Interviewer: The target is an aminotransferase class I/class II large domain-containing protein from the TACK group.

Target sequence: MVGACIAALKQVQRQPGLVKKLWANTSYFKKGLQQLGFDTGQSQTPITPIMVGDSRLARKLADGMFDLKVFVLPIVYPMVAKDRARIRTIVTSAHSKRDLDFALDAFDKAGKKLGVV

Starting binder sequence: VREKKKKKKKKKIIELITTLKELISEVKILTIQIKIIKRRIRKIKKKRNPNKKKLKRLIRMLRIAKTLKIIYEIIIKILAKELKKLVV

Designer: Every structure and every effect on binding discussed here is predicted by computation, not measured.

Interviewer: The first design makes L23W, E26Q and L30R in the binder's first helix, and R60E in its second. What happens?

Designer: The starting binder has no reliable placement on the target, so the old residues have no assignable contacts. Predicted affinity falls. The mutant cannot be placed reliably either, leaving the drop unexplained, and the start remains the incumbent.

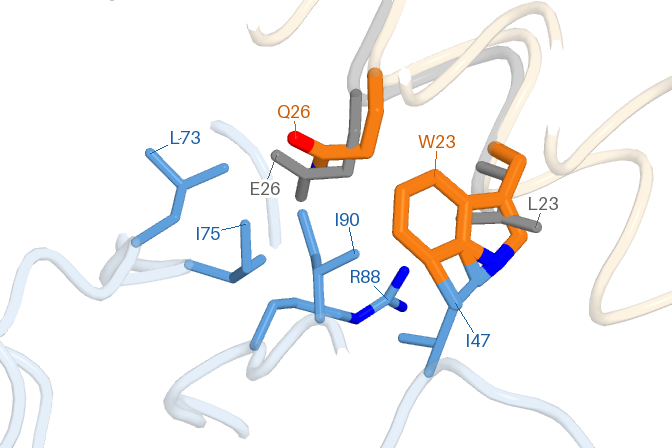
E26Q and L23W near target Ile47, Leu73 and Arg88, with the old binder overlaid on the new pose, old side chains gray, new ones orange and target residues blue. In every panel, a dashed line is a polar contact in that particular model; the discussion ignores those that don't recur across predictions.

Interviewer: What about L30D and L68D, one on each helix?

Designer: Neither leucine has a dependable partner. The pair is computed to be favorable and becomes the incumbent. The binder now has a defined position, with both aspartates forming salt bridges to target Arg88. Their negative charges probably anchor the helices around that arginine, as leucines cannot.

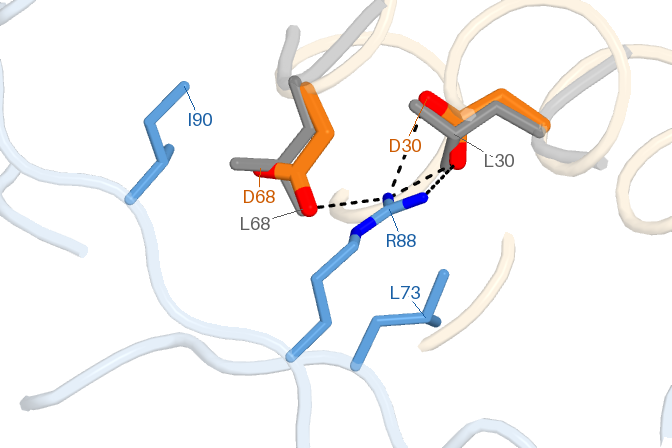
L68D and L30D beside target Leu73, Arg88 and Ile90.

Interviewer: How do I29Y and R60T fare on that background?

Designer: Binder Ile29 rests on target Met79, while binder Arg60 pairs with target Asp63 and lies against Phe66. Predicted affinity is lower. The tyrosine adds target Val80, but the threonine keeps only Phe66. Losing the salt bridge may outweigh the extra packing.

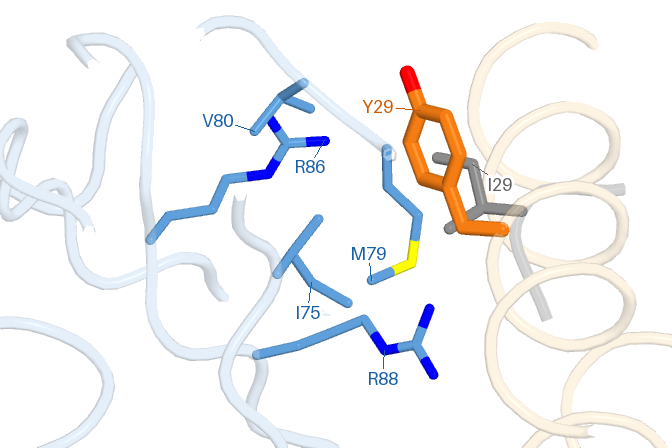
I29Y near target Ile75, Met79 and Val80.

Interviewer: And E26D with Q33R, both in the first helix?

Designer: Binder Glu26 touches target Ile47 and bridges to Arg86 and Arg88. Binder Gln33 hydrogen-bonds to the target's Pro74 backbone and touches Met79. Predicted affinity falls sharply, and the placement becomes uncertain. Aspartate may be too short, or the added positive charge unwelcome near those arginines.

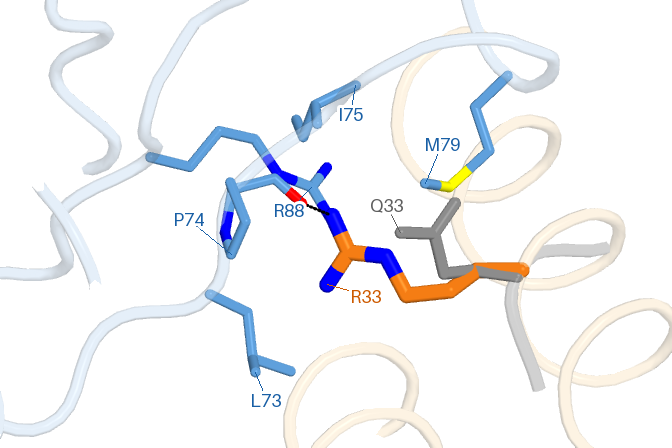
Q33R near target Leu73, Pro74 and Met79.

Interviewer: Suppose the second helix takes R60Q and M61F.

Designer: Binder Arg60 contacts target Asp63 and Phe66, and binder Met61 covers target Leu73 and Pro74. This is computed to be unfavorable. Glutamine retains only Phe66, and phenylalanine only Pro74, so lost charge pairing and a poorer fit could both contribute.

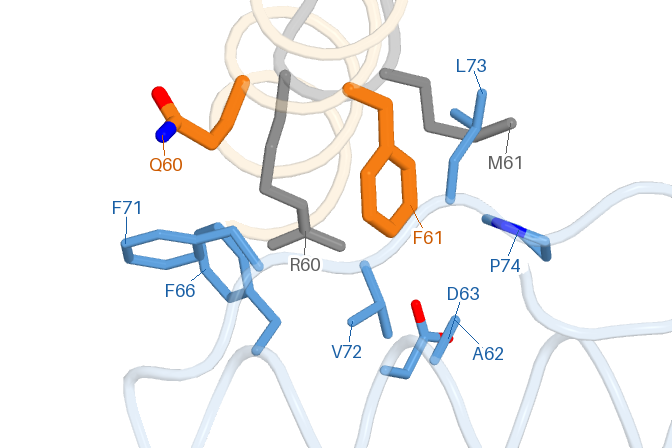
M61F and R60Q beside target Asp63, Phe66, Leu73 and Pro74.

Interviewer: What comes of Q33W with D68N?

Designer: Binder Gln33 meets target Pro74 and Met79, and binder Asp68 pairs with target Arg88. The design is predicted to be damaging, with no trustworthy arrangement remaining. Asparagine keeps aspartate's size but removes its charge, a plausible cause, although the tryptophan's effect cannot be separated.

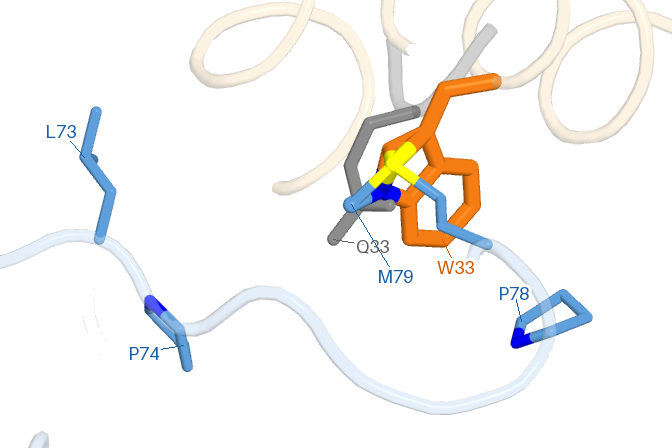
Q33W near target Leu73, Pro74, Pro78 and Met79.

Interviewer: What if M61F comes with I64L?

Designer: Binder Met61 lies on target Leu73 and Pro74, and binder Ile64 on target Phe71 and Leu73. Predicted affinity falls. The leucine adds target Val72, but the phenylalanine holds only Leu73, and binder Arg60 loses its salt bridge. In both designs containing it, the rigid ring covers less of this patch, suggesting that flexible methionine fits better.

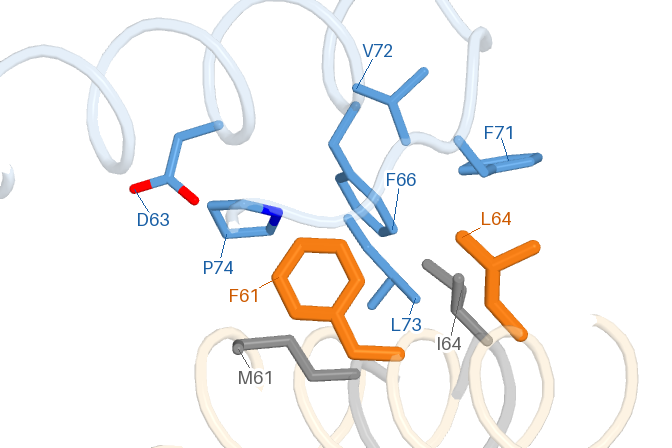
I64L and M61F beside target Phe71, Val72, Leu73 and Pro74.

Interviewer: How about A65G and L79R in the second helix?

Designer: Binder Ala65 touches target Leu73, and binder Leu79 touches target Val19. Predicted affinity is lower, and the binder has no clear position. Glycine may loosen the helix, while arginine puts a charge where a nonpolar contact was.

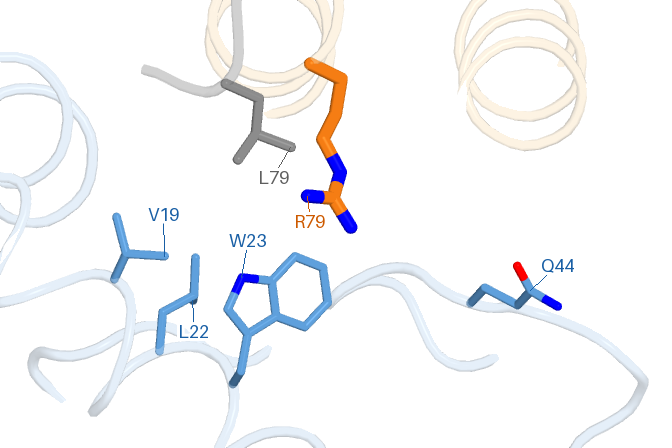
L79R near target Val19, Leu22 and Trp23.

Interviewer: Take R57K, R60V, I64V and I74A together.

Designer: Binder Arg57 sits near the like-charged target Arg59. Binder Arg60 and Ile64 cover target Asp63, Phe66, Phe71 and Leu73, and binder Ile74 meets target Leu9, Lys10 and Gln13. The set is computed to be unfavorable. Lys57 reaches target Phe66, but Val60 cannot form the salt bridge, Val64 keeps only Leu73, and Ala74 merely grazes Leu9. The smaller side chains probably give up too much.

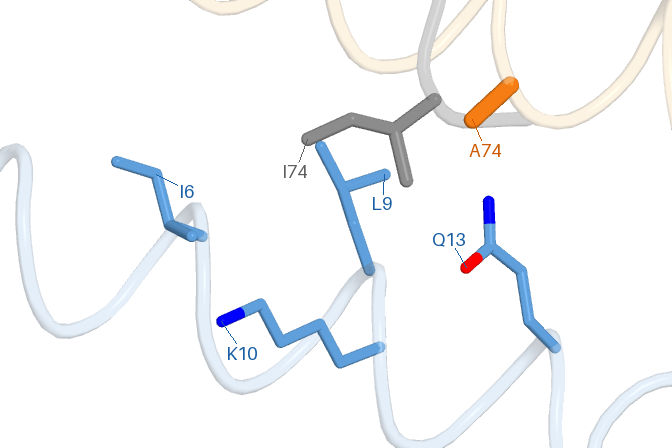
I74A beside target Ile6, Leu9, Lys10 and Gln13.

Interviewer: And R60S, I64M, I74M and K77V along that same helix?

Designer: The first three positions have the contacts just described, and binder Lys77 only brushes target Gln13. Predicted affinity falls, with no reliable contacts to explain it, though serine also removes the charge at position 60. The incumbent still carries just L30D and L68D.

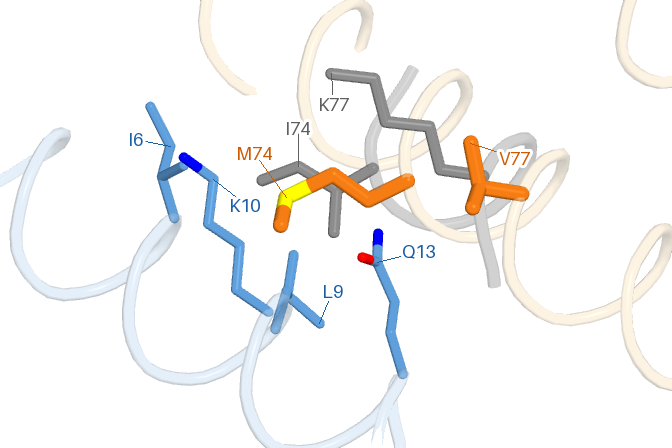
I74M and K77V near target Leu9, Lys10 and Gln13.

Interviewer: What do Q33H, R40F, R57H and D68P do?

Designer: Binder Gln33 contacts target Pro74 and Met79, binder Arg40 has no steady partner, and binder Arg57 and Asp68 lie by target Arg59 and Arg88, respectively. The design is predicted to be severely damaging, and its position is unresolved. Proline is a likely culprit, since it removes a salt bridge and tends to break helices.

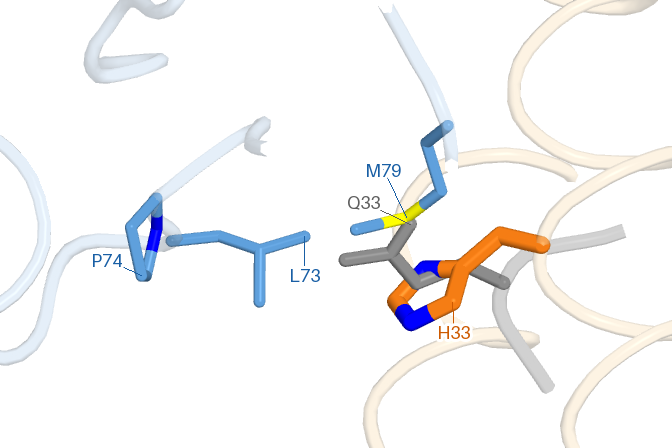
Q33H near target Leu73, Pro74 and Met79.

Interviewer: How does the first helix respond to E15D and E26K?

Designer: Binder Glu15 makes no consistent contact, whereas binder Glu26 pairs with target Arg86 and Arg88. Predicted affinity is far lower, without a credible docking arrangement. Reversing the charge at position 26 probably turns attraction into repulsion.

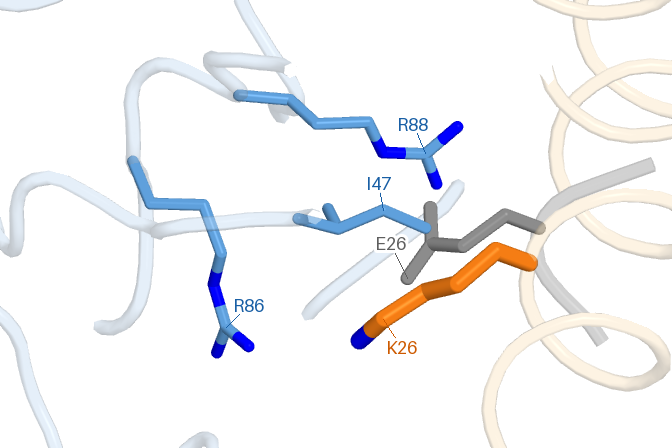
E26K near target Ile47, Arg86 and Arg88.

Interviewer: What about I29Y with I75W?

Designer: Binder Ile29 touches target Met79, and binder Ile75, in the second helix, touches target Ile90. Predicted affinity rises, and both mutations enter the incumbent. The tyrosine meets target Ile75 and Met79, while the tryptophan spreads across target Leu9, Leu18, Leu22 and Ser93. Broader packing seems to outweigh binder Glu26 losing its bridge to target Arg86. Since I29Y also appears in an unfavorable design, the accompanying mutation seems to matter.

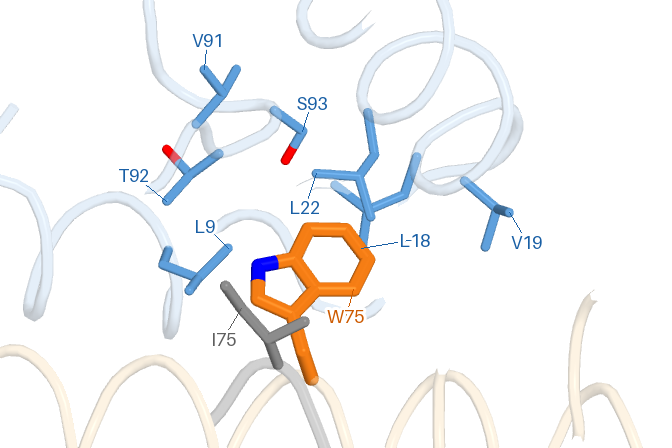
I75W among target Leu9, Leu18, Leu22 and Ser93.

Interviewer: From there, what follows from D68Q and I70K?

Designer: Binder Asp68 bridges to target Arg88, and binder Ile70 leans on target Ile6. This is computed to be strongly unfavorable, and the binder loses its defined position. Neutralizing the acid may weaken the anchor, and lysine is probably a poor partner for isoleucine.

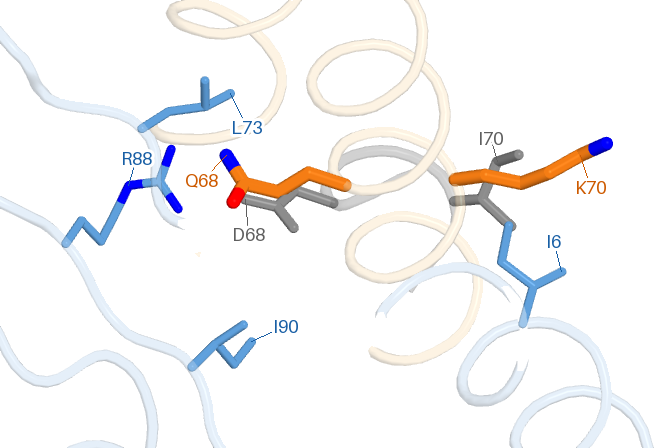
D68Q and I70K near target Ile6, Leu73 and Arg88.

Interviewer: And D30E with W75M?

Designer: Binder Asp30 pairs with target Arg88, and binder Trp75 covers the target's leucine cluster. Predicted affinity falls steeply, leaving no dependable contacts. Glutamate preserves the charge but may misplace it, and methionine offers less surface than tryptophan. Either could be responsible.

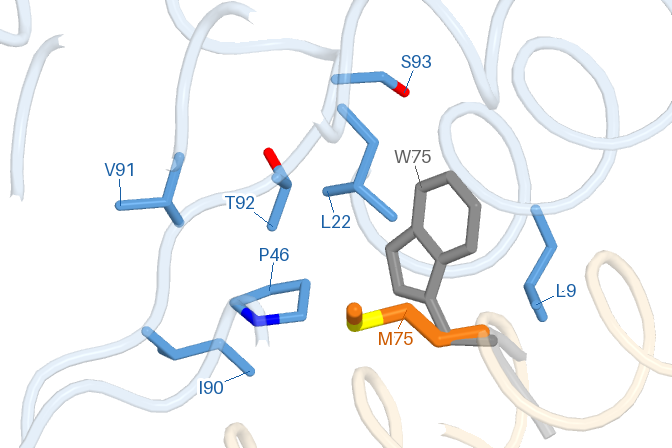
W75M near target Leu9, Leu22, Pro46 and Ile90.

Interviewer: What happens when Q33W is paired with E15Q?

Designer: In this incumbent, binder Glu15 rests against target Trp23, and binder Gln33 hardly reaches target Met79. The pair is predicted to be advantageous and is carried forward. Gln15 keeps its contact, while the tryptophan lies across target Leu73, Pro78 and Met79, a nonpolar loop surface that plausibly suits a large ring. That casts suspicion on D68N in the earlier Q33W design, though the background differs too.

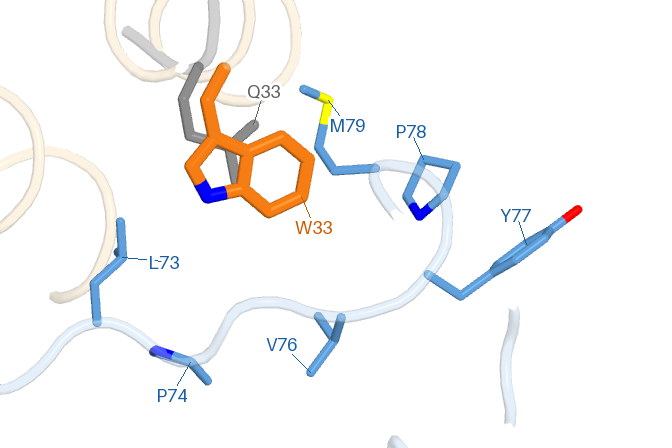
Q33W beside target Leu73, Pro74, Pro78 and Met79.

Interviewer: How about T19A, R57K, I71L and Y72F?

Designer: Binder Thr19 touches target Trp23, Thr45 and Pro46. Binder Arg57 pairs with target Asp63 but presses against Arg59. Binder Ile71 meets target Leu9, and binder Tyr72 contacts target Ile47, Arg88 and Ile90, hydrogen-bonding to the arginine.

Predicted affinity is higher, making this the incumbent, and the binder shifts on the target. Ala19 now meets target Gln44, Lys57 touches target Phe66 and pairs with Asp67, and Leu71 reaches target Ile90. Phe72 keeps the ring's packing without the hydrogen bond. Relief of charge repulsion may help, as may a new hydrogen bond from binder Glu22 to target Ser43, but no single mutation can take the credit.

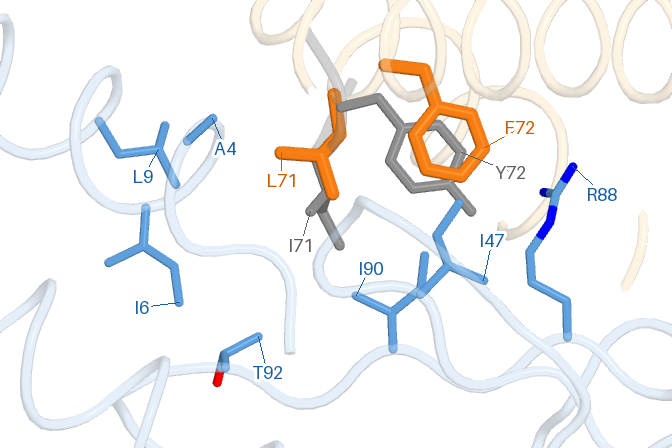
Y72F and I71L beside target Ile47, Arg88 and Ile90.

Interviewer: Which design is best overall?

Designer: That one, with predicted affinity far higher than the start's. It carries E15Q, T19A, I29Y, L30D, Q33W, R57K, L68D, I71L, Y72F and I75W.

Final sequence: VREKKKKKKKKKIIQLITALKELISEVKYDTIWIKIIKRRIRKIKKKRNPNKKKLKKLIRMLRIAKTDKILFEIWIKILAKELKKLVV

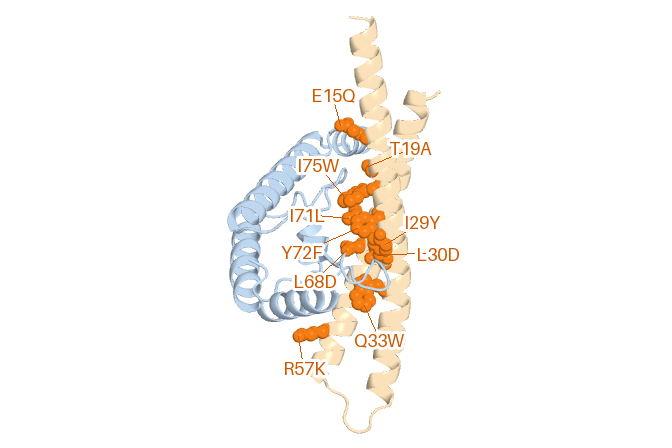
The whole final complex, with the target pale blue, the binder pale orange and side chains that differ from the start as orange spheres.

Interviewer: So what does this target want from a binder?

Designer: The predictions favor acids around target Arg88, supplied by binder Glu26, Asp30 and Asp68. Every design that alters this established trio loses predicted affinity, even when the charge is preserved, although other mutations always come along.

Around that center, they favor aromatic and nonpolar side chains. Binder Tyr29 and Trp33 cover the target's Met79 loop, binder Met61 and Ile64 lie along target Phe71 to Pro74, and binder Leu71 and Phe72 meet target Ile90. Binder Trp75 also belongs to the favored set, though after the shift it rests on target Pro46 instead of the leucines. At the edges, binder Glu22 hydrogen-bonds to the target's Ser43 to Thr45 loop, binder Lys53 and Lys57 pair with target Asp67, and binder Arg60 lies on target Phe66 and Phe71.

The predictions argue against neutralizing, reversing or resizing the central acids, shortening the side chains that pack from the second helix, replacing Met61 with a rigid ring, and putting glycine or proline within that helix.